# Fitting a nanobody to a DUF2850 protein

How can a binder cover greasy side chains on β-strands while also satisfying the charged and polar loops beside them? Burying hydrocarbon is generally favorable, but a polar group stripped of its water needs a new partner. This is the problem posed by our target, a DUF2850 domain-containing protein from Vibrio bivalvicida.

Target sequence: MLWIEVDAPDYNTDVLFLNERGVYRNERLISTRFLFDGTTVTIKTGQGNYVYQIAGSDNKPLLKRLEPSIPPKRFAKGS

Starting nanobody: QVQLQESGGGLVQPGGSLRLSCAASGDSHSFSLVGWYRQAPGHQRELVAVKARGNRTLYTESVKGRFTISRDNARKMVYLQMNSLKPEDTAVYYCNAIHVSSGGGNYDLDDYWGQGTQVTVSS

Folding the sequences together gives this model.
């Protein structure tokens, strides 16, 4: 499942990829699993936790990064 | 309107190389993400490689070290260099481009696909 940064600067776009092996940030596997509590995805990494809230609608889903909260980041579901 | 057209597919022996090309035509020059996907008969379409702005790439595990995605923004081209090809790489390869834009509290995602080019790896 591919997620693409919304409101990215023109020179850089972050990408998340989630599959059965884990979570990839851009080209790097950052965690082998994630925790989901129904609305929030928590990804534990060696560099700390990344926490995302599932938001948006069924046909335009959105991941909103809660931790780290600065800078704010949002991701659209890709292909 | 954006149109994508793949080329460079063909028949190649195991261990050989191919370079796929994807030409973009139309209004947009600033895709958020470009990529290559493939579909073999009886299988779902799978991600092969993607490249975002800022030299950010992702490859499926089975092609790491053998395939390289690149883009030439001035020429509106996306490439996939395919080395050390295996029979398992046989598929139709599709070019994909995505543009993400936002306005207010929502976003728009424009998703463009080529028609595909056949790659066959066989003795």
């Amino acid at each position: 499942m591919l997620w693409i940064e919304v409101d990215a600067p023109d020179y850089n776009t972050d990408v998340l990829f989630l599959n059965e092996r884990g979570v990839y940030r851009n080209e790097r596997l950052i965690s082998t699993r994630f925790l989901f509590d129904g609305t929030t995805v928590t990804i534990k990494t060696g560099q700390g936790n990344y926490v995302y809230q599932i938001a948006g609608s069924d046909n335009k889903p959105l991941l909103k990064r809660l931790e780290p909260s600065i800078p704010p980041k949002r991701f659209a579901k890709g292909s | 309107q954006v149109q994508l057209q793949e080329s460079g597919g063909g028949l190649v022996q195991p261990g050989g190389s191919l370079r796929l090309s994807c030409a973009a035509s139309g209004d947009s020059h600033s895709f958020s993400l470009v990529g290559w996907y493939r579909q073999a008969p009886g299988h779902q379409r799978e991600l092969v490689a993607v490249k975002a702005r800022g030299n950010r790439t992702l490859y499926t595990e089975s092609v790491k070290g053998r395939f390289t995605i690149s883009r030439d923004n001035a020429r509106k081209m996306v490439y996939l260099q395919m080395n050390s090809l295996k029979p398992e790489d046989t598929a139709v390869y599709y070019c994909n481009a995505i543009h993400v834009s936002s306005g207010g509290g929502n976003y728009d995602l424009d998703d463009y696909w080529g028609q595909g080019t056949q790659v066959t790896v066989s003795s």

Both chains are numbered sequentially, without an antibody numbering scheme, and the nanobody's binding loops are called CDR1, CDR2 and CDR3. Each mutant is made from the parent sequence, meaning the best design so far, and every replacement is in the binder. However believable they seem, the structures and binding effects here are computed and have not been measured.

## Arg56Asn

Arg56 in CDR2 forms a salt bridge with target Asp14, hydrogen-bonds to target Asn12 and rests against target Asn26. What happens when a short, neutral amide takes its place?

Result: Computed binding goes up, and Asn56 is kept. The salt bridge disappears, but the other contacts survive and a hydrogen bond forms to the backbone of target Thr13. A compact amide probably fits this polar loop better than a long, flexible cation.

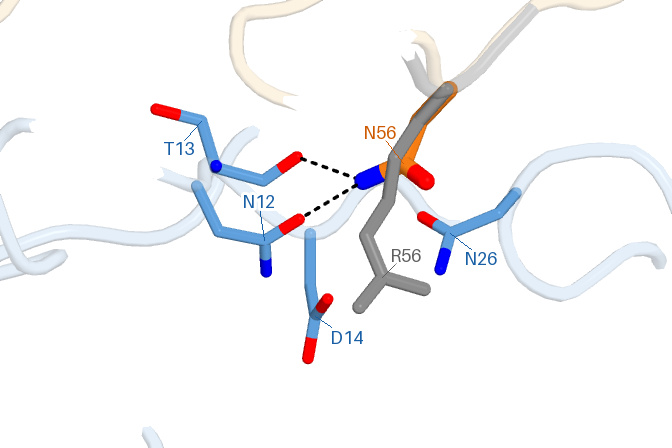
Arg56Asn, with the old side chain in gray, the new one in orange, and target Asn12, Thr13, Asp14 and Asn26 in blue. These views use one predicted model apiece and draw its polar contacts as dashes; the text counts only contacts that most of the models share.

## Ala52Gln and Asn96Gln

Ala52 in CDR2 sits against target Thr13, while Asn96 in CDR3 grazes target Ser79. How does glutamine fare at both positions?

Result: The pair is expected to reduce affinity greatly and is dropped. The mutant cannot be placed reliably on the target. Crowding at position 52 is plausible, though either replacement could be responsible.

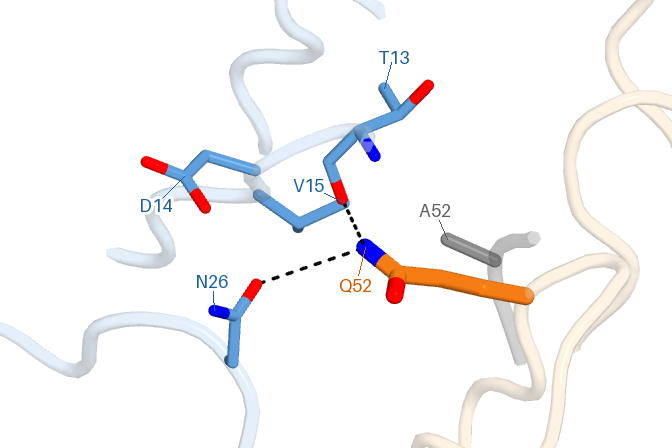
Ala52Gln beside target Thr13, Asp14, Val15 and Asn26.

## Leu33Arg and Thr57Arg

Leu33 in CDR1 touches target Ile4, and Thr57 in CDR2 shares a backbone hydrogen bond with target Glu27. What do two arginines do here?

Result: Computed binding goes down, so the parent sequence stands. No dependable structure emerges. The cost of putting a charge against target Ile4 may outweigh any attraction to target Glu27.

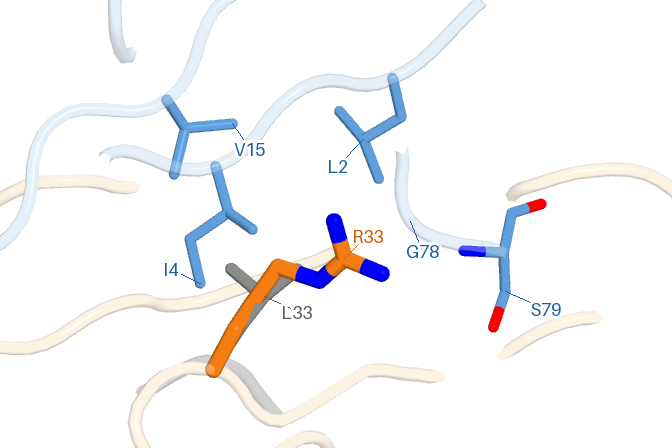
Leu33Arg near target Leu2, Ile4 and Val15.

## Gly54Ile, Ile98Glu and Ser102Tyr

Gly54 in CDR2 pairs its backbone with that of target Tyr11. In CDR3, Ile98 contacts target Ile4 and Ser102 hydrogen-bonds to target Asp7. What follows when they become isoleucine, glutamate and tyrosine, respectively?

Result: Computed binding falls steeply, and none is retained. With no trustworthy pose, the causes are guesses: isoleucine may restrict the turn, glutamate may bury a charge, and tyrosine may be too bulky.

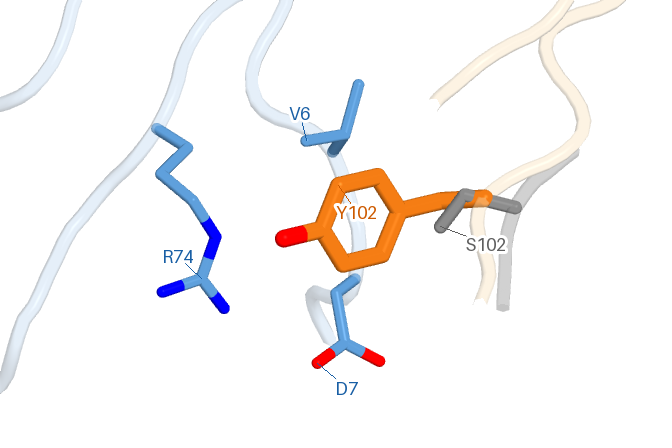
Ser102Tyr with target Val6, Asp7 and Arg74.

## Tyr59Phe and Tyr107Trp

Tyr59 in CDR2 has no lasting target contact. Tyr107 in CDR3 lies on target Val6, Lys60, Pro61, Leu62 and Ala76 and hydrogen-bonds to the target backbone. What comes of removing the hydroxyl at 59 and enlarging the ring at 107?

Result: These replacements are expected to enhance affinity, and both carry forward. Trp107 covers much the same patch, without target Pro61, and keeps the bond from its own backbone to target Lys60. Tyrosine's additional hydrogen bonds seem dispensable, although the contacts do not clearly explain the gain.

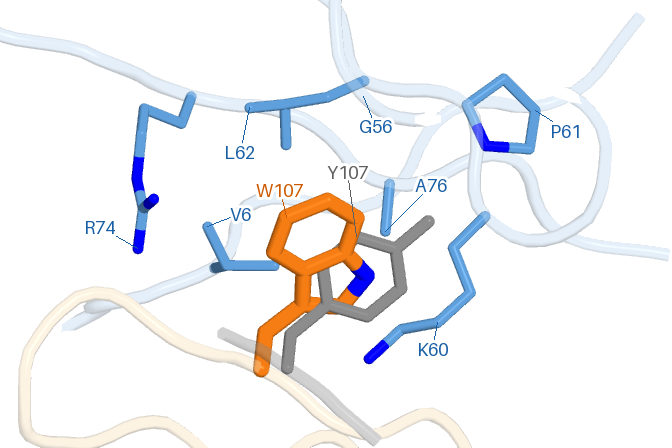
Tyr107Trp among target Val6, Lys60, Pro61, Leu62 and Ala76.

## Ser32Gly, Ala52Gly and Trp107Asp

Ser32 in CDR1 brushes target Thr13, Ala52 rests on that same residue, and Trp107 covers the patch around target Leu62. How does the interface respond to two glycines and an aspartate?

Result: A large drop in computed binding leaves the parent sequence unchanged. The bound arrangement is uncertain. Aspartate is probably a poor cover for a hydrophobic patch, and the glycines may loosen their loops.

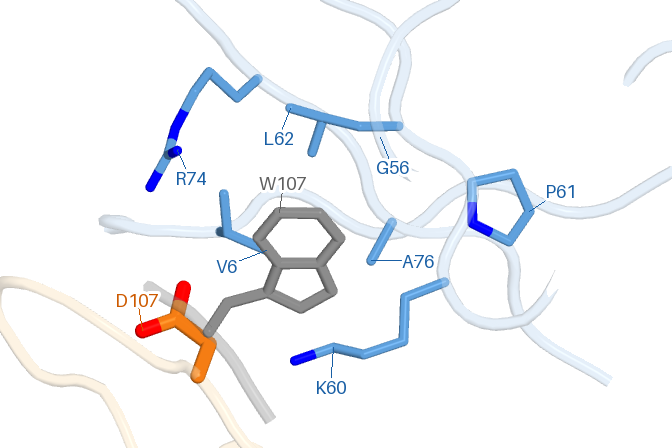
Trp107Asp laid onto the earlier design's pose, near target Val6, Lys60, Leu62 and Ala76.

## Leu58Phe and Ser102Thr

Leu58 in CDR2 contacts target Phe17, Tyr24 and Asn26, while Ser102 hydrogen-bonds to target Asp7. What is the effect of a ring at 58 and an extra methyl group at 102?

Result: Computed binding is about the same, and neither is adopted. Phe58 meets the two target rings but not Asn26, and Thr102 touches target Asp7 without the hydrogen bond. The replacements may each be neutral, or they may cancel.

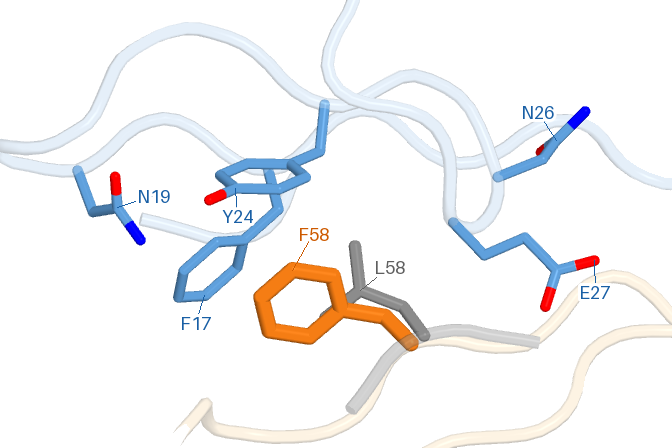
Leu58Phe beside target Phe17, Tyr24 and Asn26.

## Leu33His, Ala52Asn, Arg53Tyr and Trp107Lys

Leu33 contacts target Leu2, Ile4 and Val15, and Trp107 lies over the target's Leu62 patch. Ala52 touches target Thr13, while Arg53 bonds to that residue's backbone and leans on target Asn12. What if 33, 52 and 107 become more polar and 53 becomes aromatic?

Result: This mutant is expected to reduce affinity sharply and is discarded. It yields no reliable complex. Losing hydrophobic cover in two places is a likely contributor.

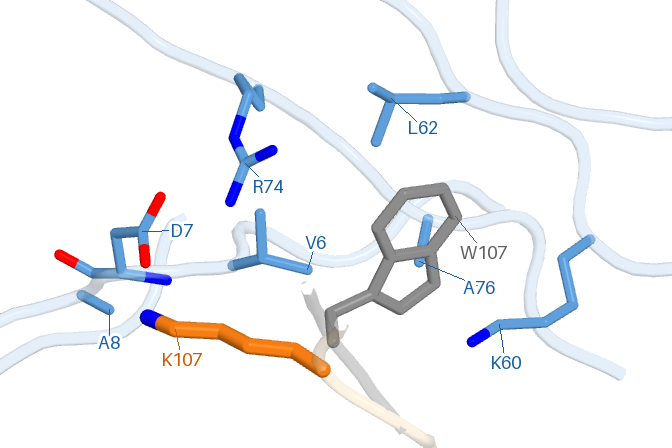
Trp107Lys laid onto the earlier design's pose, with target Val6, Lys60, Leu62 and Arg74.

## Ser32Leu, Thr57Gln, Asn106Asp and Trp107Phe

Ser32 only skims target Thr13, as Asn106 in CDR3 does target Arg74. Thr57 hydrogen-bonds to target Glu27, and Trp107 occupies its hydrophobic patch. How do a leucine, a longer amide, an acid and a smaller ring work together?

Result: Computed binding rises, and all four enter the parent sequence. Leu32 reaches target Ile4, Gln57 adds packing against target Glu27, Asp106 forms a salt bridge with target Lys60, and Phe107 adds target Arg74 to its contacts. Binder Arg53 and Gly54 also switch partners to target Asp10, through a salt bridge and a backbone bond respectively. Packing and charge pairing may both help, but no single replacement can take the credit.

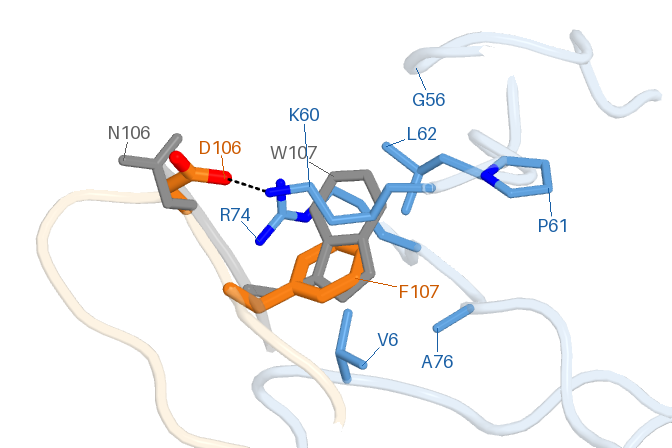
Trp107Phe and Asn106Asp with target Val6, Lys60, Leu62, Arg74 and Ala76.

## Leu32Ile, Asn55Asp, Leu58Tyr and Phe59Met

Leu32 rests on target Ile4, and Leu58 on target Phe17 and Asn26. In CDR2, Asn55 and Phe59 scarcely reach target Tyr11 and Glu27, respectively. Where does changing all four lead?

Result: Computed binding hardly moves, and the parent sequence stays. Ile32 adds target Thr13, Tyr58 contacts target Phe17, Tyr24 and Glu27, and the Met59 backbone bonds to target Glu27, while Asp55 finds no steady partner. Framework Glu61 loses its links to target Arg21 and Tyr24, perhaps offsetting the gains.

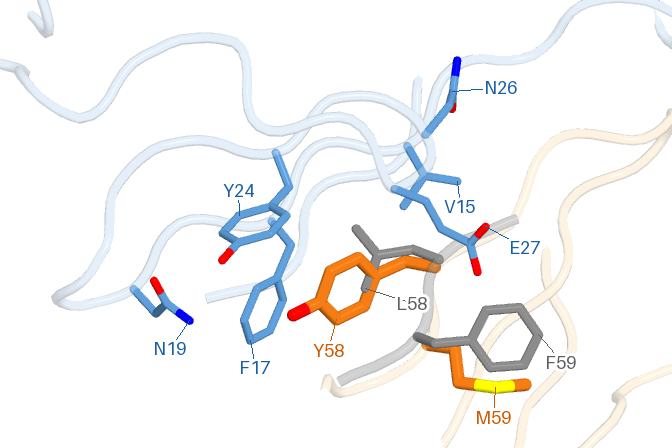
Leu58Tyr and Phe59Met near target Phe17, Tyr24, Asn26 and Glu27.

## Arg53Asn and Gly105Glu

Arg53 makes a salt bridge with target Asp10, and the backbone of Gly105 in CDR3 bonds to target Arg74. What happens on removing one positive charge and adding a negative one?

Result: The pair is expected to reduce affinity and is set aside. Asn53 still touches target Asp10 but cannot pair charges with it, and Glu105 merely keeps the backbone bond. The lost salt bridge is the likeliest explanation.

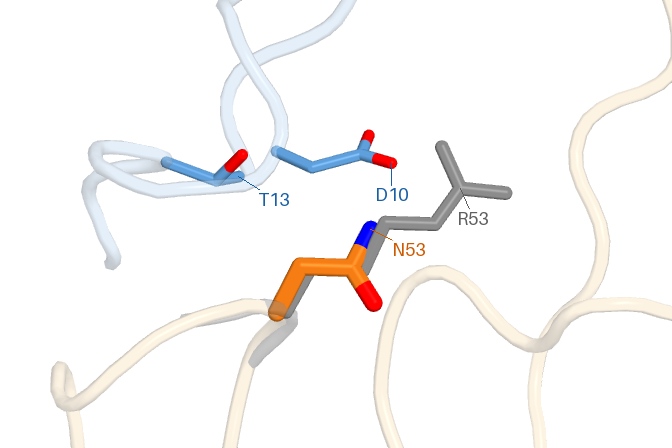
Arg53Asn beside target Asp10 and Thr13.

## Leu58Phe and Val100Ile

Leu58 touches target Phe17 and Asn26, whereas Val100 in CDR3 now has no steady target partner. How does phenylalanine at 58 fare alongside a slightly larger side chain at 100?

Result: Computed binding goes up, and both are kept. Phe58 adds target Tyr24, and Ile100 reaches target Val6, suggesting fuller hydrophobic packing. Since Leu58Phe brings no net gain in its earlier pairing, the benefit may depend on Ile100 or on the surrounding sequence.

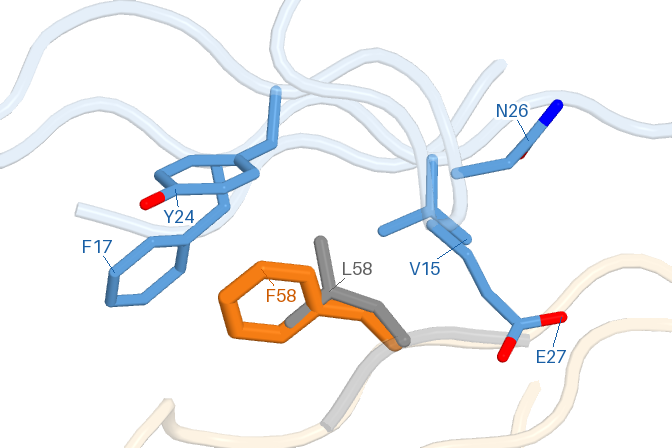
Leu58Phe with target Val15, Phe17, Tyr24 and Asn26.

## Phe58Leu, Ile100Val, Phe107Tyr and Asp111Gln

Phe58 meets the target's Phe17 and Tyr24 rings, and Ile100 its Val6. Phe107 spans target Val6, Lys60, Leu62, Arg74 and Ala76, while Asp111 in CDR3 hydrogen-bonds to target Ser79. What if three starting residues return and 111 becomes glutamine?

Result: Computed binding declines, so nothing carries forward. Leu58 loses target Tyr24, and Tyr107 loses target Val6 and Arg74 while bonding to the backbone of target Pro61. Val100 and Gln111 preserve their positions' contacts. Thinner packing at 58 and 107 may outweigh the hydrogen bonds gained.

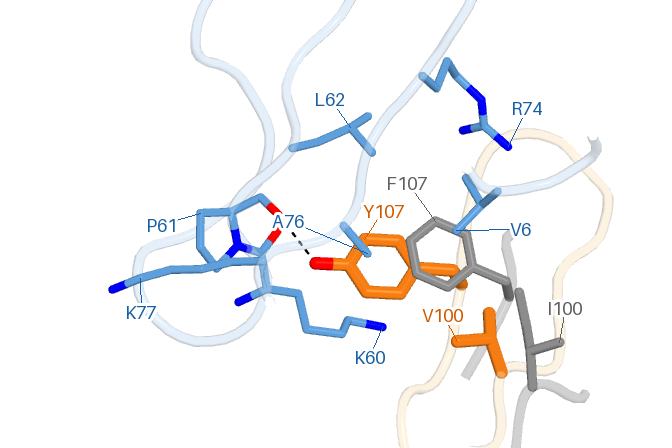
Phe107Tyr and Ile100Val among target Val6, Pro61, Leu62 and Arg74.

## Leu32Gly, Asp106Tyr, Leu109Phe and Asp111Asn

Leu32 contacts target Ile4, Asp106 pairs with target Lys60, and Asp111 bonds to target Ser79. Leu109 in CDR3 grazes target Ala76 and Lys77. What follows from removing a side chain and two charges while adding two rings?

Result: The combination is expected to reduce affinity severely and is not kept. No credible pose is found. Lost packing at 32 and extra bulk in CDR3 could both contribute.

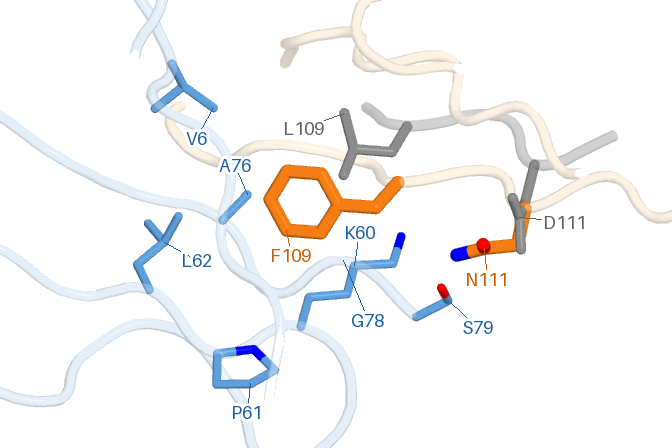
Leu109Phe and Asp111Asn near target Leu62, Ala76, Gly78 and Ser79.

## His29Ser, Asp108Glu and Asp111Thr

His29 in CDR1 makes no stable target contact, Asp108 in CDR3 brushes target Lys60, and Asp111 hydrogen-bonds to target Ser79. Do replacements at these positions matter?

Result: Computed binding goes up, and all three join the parent sequence. Ser29 has no steady partner, and Glu108 and Thr111 make only glancing contact. Binder Ile98 gains target Gly78, but the hydrogen bond at 111 and the salt bridge at 106 vanish. These contacts do not explain the improvement.

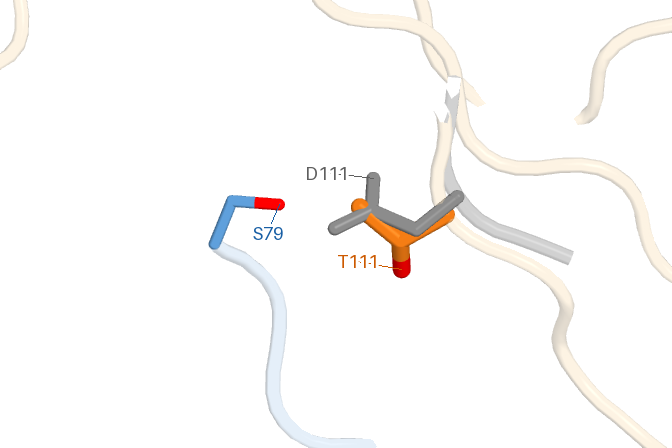
Asp111Thr beside target Ser79.

## Asn56Met, Asn96Lys and Leu109Pro

Asn56 now hydrogen-bonds to target Asn12, Asp14, Asn26 and the Thr13 backbone. Asn96 bonds to target Ser79, and Leu109 skims target Ala76 and Lys77. How do methionine, lysine and proline serve instead?

Result: Computed binding drops a long way, and the parent sequence holds. The mutant's placement is unresolved. Methionine cannot reproduce the amide's hydrogen bonds, a likely cost, though lysine and proline may also disturb CDR3.

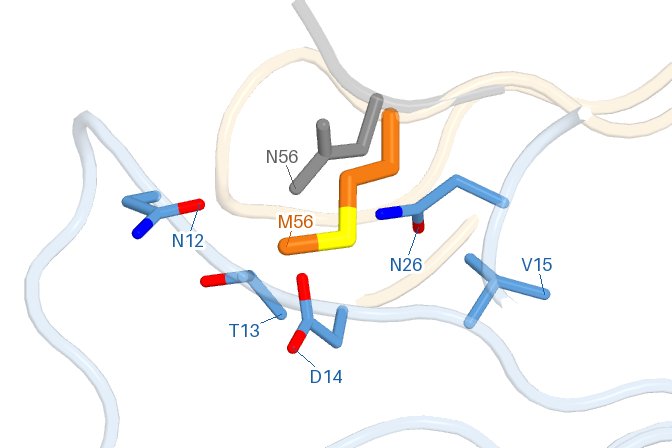
Asn56Met laid onto the earlier design's pose, with target Asn12, Thr13, Asp14 and Asn26.

## Phe58Val and Leu109Trp

Phe58 lies against target Phe17, Tyr24 and Asn26, while Leu109 hardly reaches target Ala76 and Lys77. What happens when one position loses a ring and the other gains one?

Result: The trade is expected to reduce affinity greatly and is rejected. Val58 exchanges target Tyr24 for target Val15, and Trp109 engages target Lys60, Leu62 and Ala76. Lost aromatic packing or crowding beside binder Phe107 may be involved, but the contacts alone do not explain so large a fall.

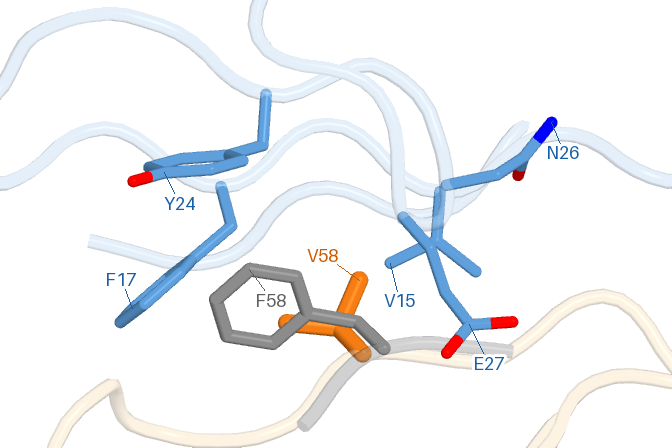
Phe58Val among target Val15, Phe17, Tyr24 and Asn26.

## Asn55Ser

Asn55 makes only faint contact with target Tyr11. What does a smaller polar side chain change?

Result: Computed binding stays roughly level, and Asn55 remains. Ser55 touches target Tyr11 just as lightly, suggesting that this side chain contributes little.

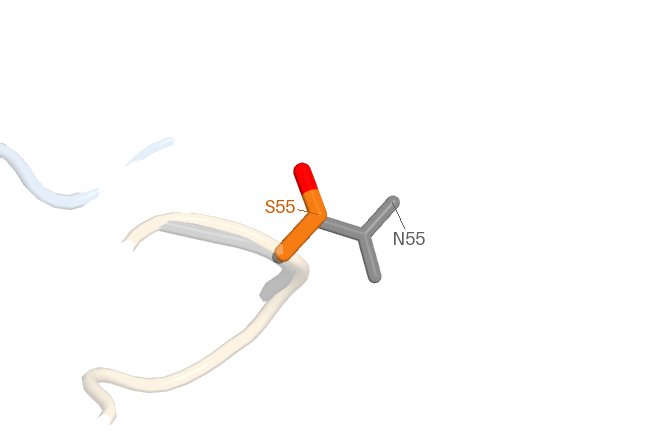
Asn55Ser, with no target residue close enough to be drawn.

## Phe58Thr, Phe107Trp and Leu109Pro

Phe58 contacts target Phe17, Tyr24 and Asn26, and Phe107 covers target Val6, Leu62, Arg74 and Ala76. Leu109 sits at the fringe, by target Ala76 and Lys77. How do threonine, tryptophan and proline compare?

Result: Computed binding goes down, and the parent sequence is retained. Thr58 bonds to the backbone of target Asn26 but loses target Tyr24. Trp107 holds only target Val6 and Leu62, Pro109 touches target Lys60, and binder Ile100 leaves target Val6. Reduced packing probably matters, though tryptophan at 107 is tolerated in an earlier setting.

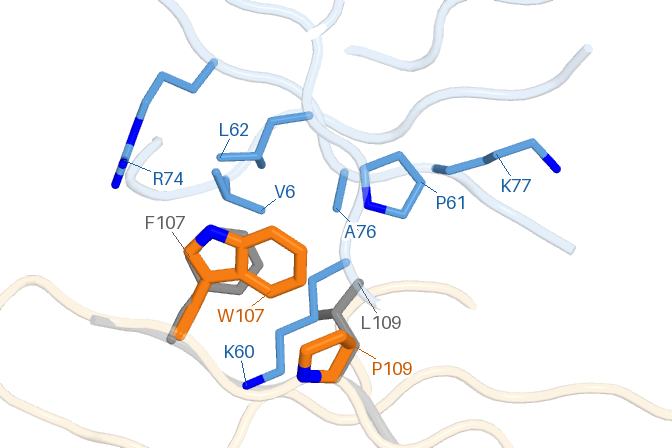
Phe107Trp and Leu109Pro near target Val6, Lys60, Leu62, Arg74 and Ala76.

## The final design and what this target wants

The best design is the mutant that introduces His29Ser, Asp108Glu and Asp111Thr. Relative to the start, it also carries Ser32Leu, Arg56Asn, Thr57Gln, Leu58Phe, Tyr59Phe, Val100Ile, Asn106Asp and Tyr107Phe. Its computed binding is far above that of the starting nanobody, and its interface is predicted with confidence.

Final sequence: QVQLQESGGGLVQPGGSLRLSCAASGDSSSFLLVGWYRQAPGHQRELVAVKARGNNQFFTESVKGRFTISRDNARKMVYLQMNSLKPEDTAVYYCNAIHISSGGGDFELDTYWGQGTQVTVSS

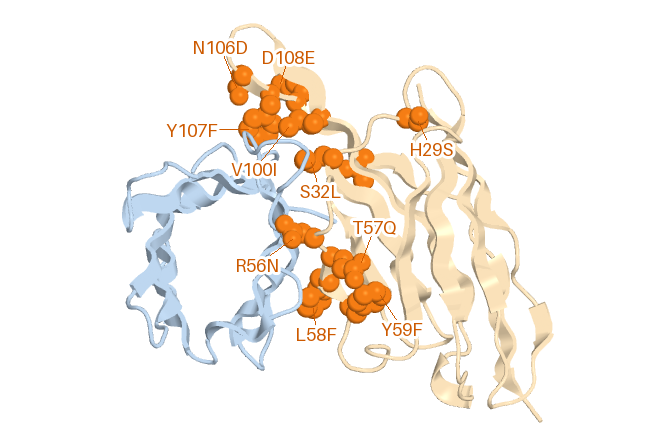
The final complex, with the target in pale blue, the binder in pale orange, and side chains that differ from the start as orange spheres.

The predictions favor two aromatic anchors on the binder: Phe107 on target Val6, Leu62, Arg74 and Ala76, and Phe58 against target Phe17 and Tyr24, where leucine and tyrosine also appear workable. Aliphatic side chains support them, with Leu32 and Leu33 on target Ile4, Ile100 on target Val6, and Ile98 by target Gly78.

For the polar loops, the predictions favor a short amide at binder position 56, the only gain traced to a single replacement. Around it, the preferred design has a small Ala52 against target Thr13, Arg53 and the Gly54 backbone engaging target Asp10, and Gln57 bonding to target Glu27.

The predictions disfavor mutants that put charge at binder positions 33, 98 or 107, shrink 58 to valine or threonine, replace Ala52 or Arg53, make 56 nonpolar, or place an aromatic residue or proline at 109. Each of these warnings comes from combined replacements, so the blame for any one position remains an inference.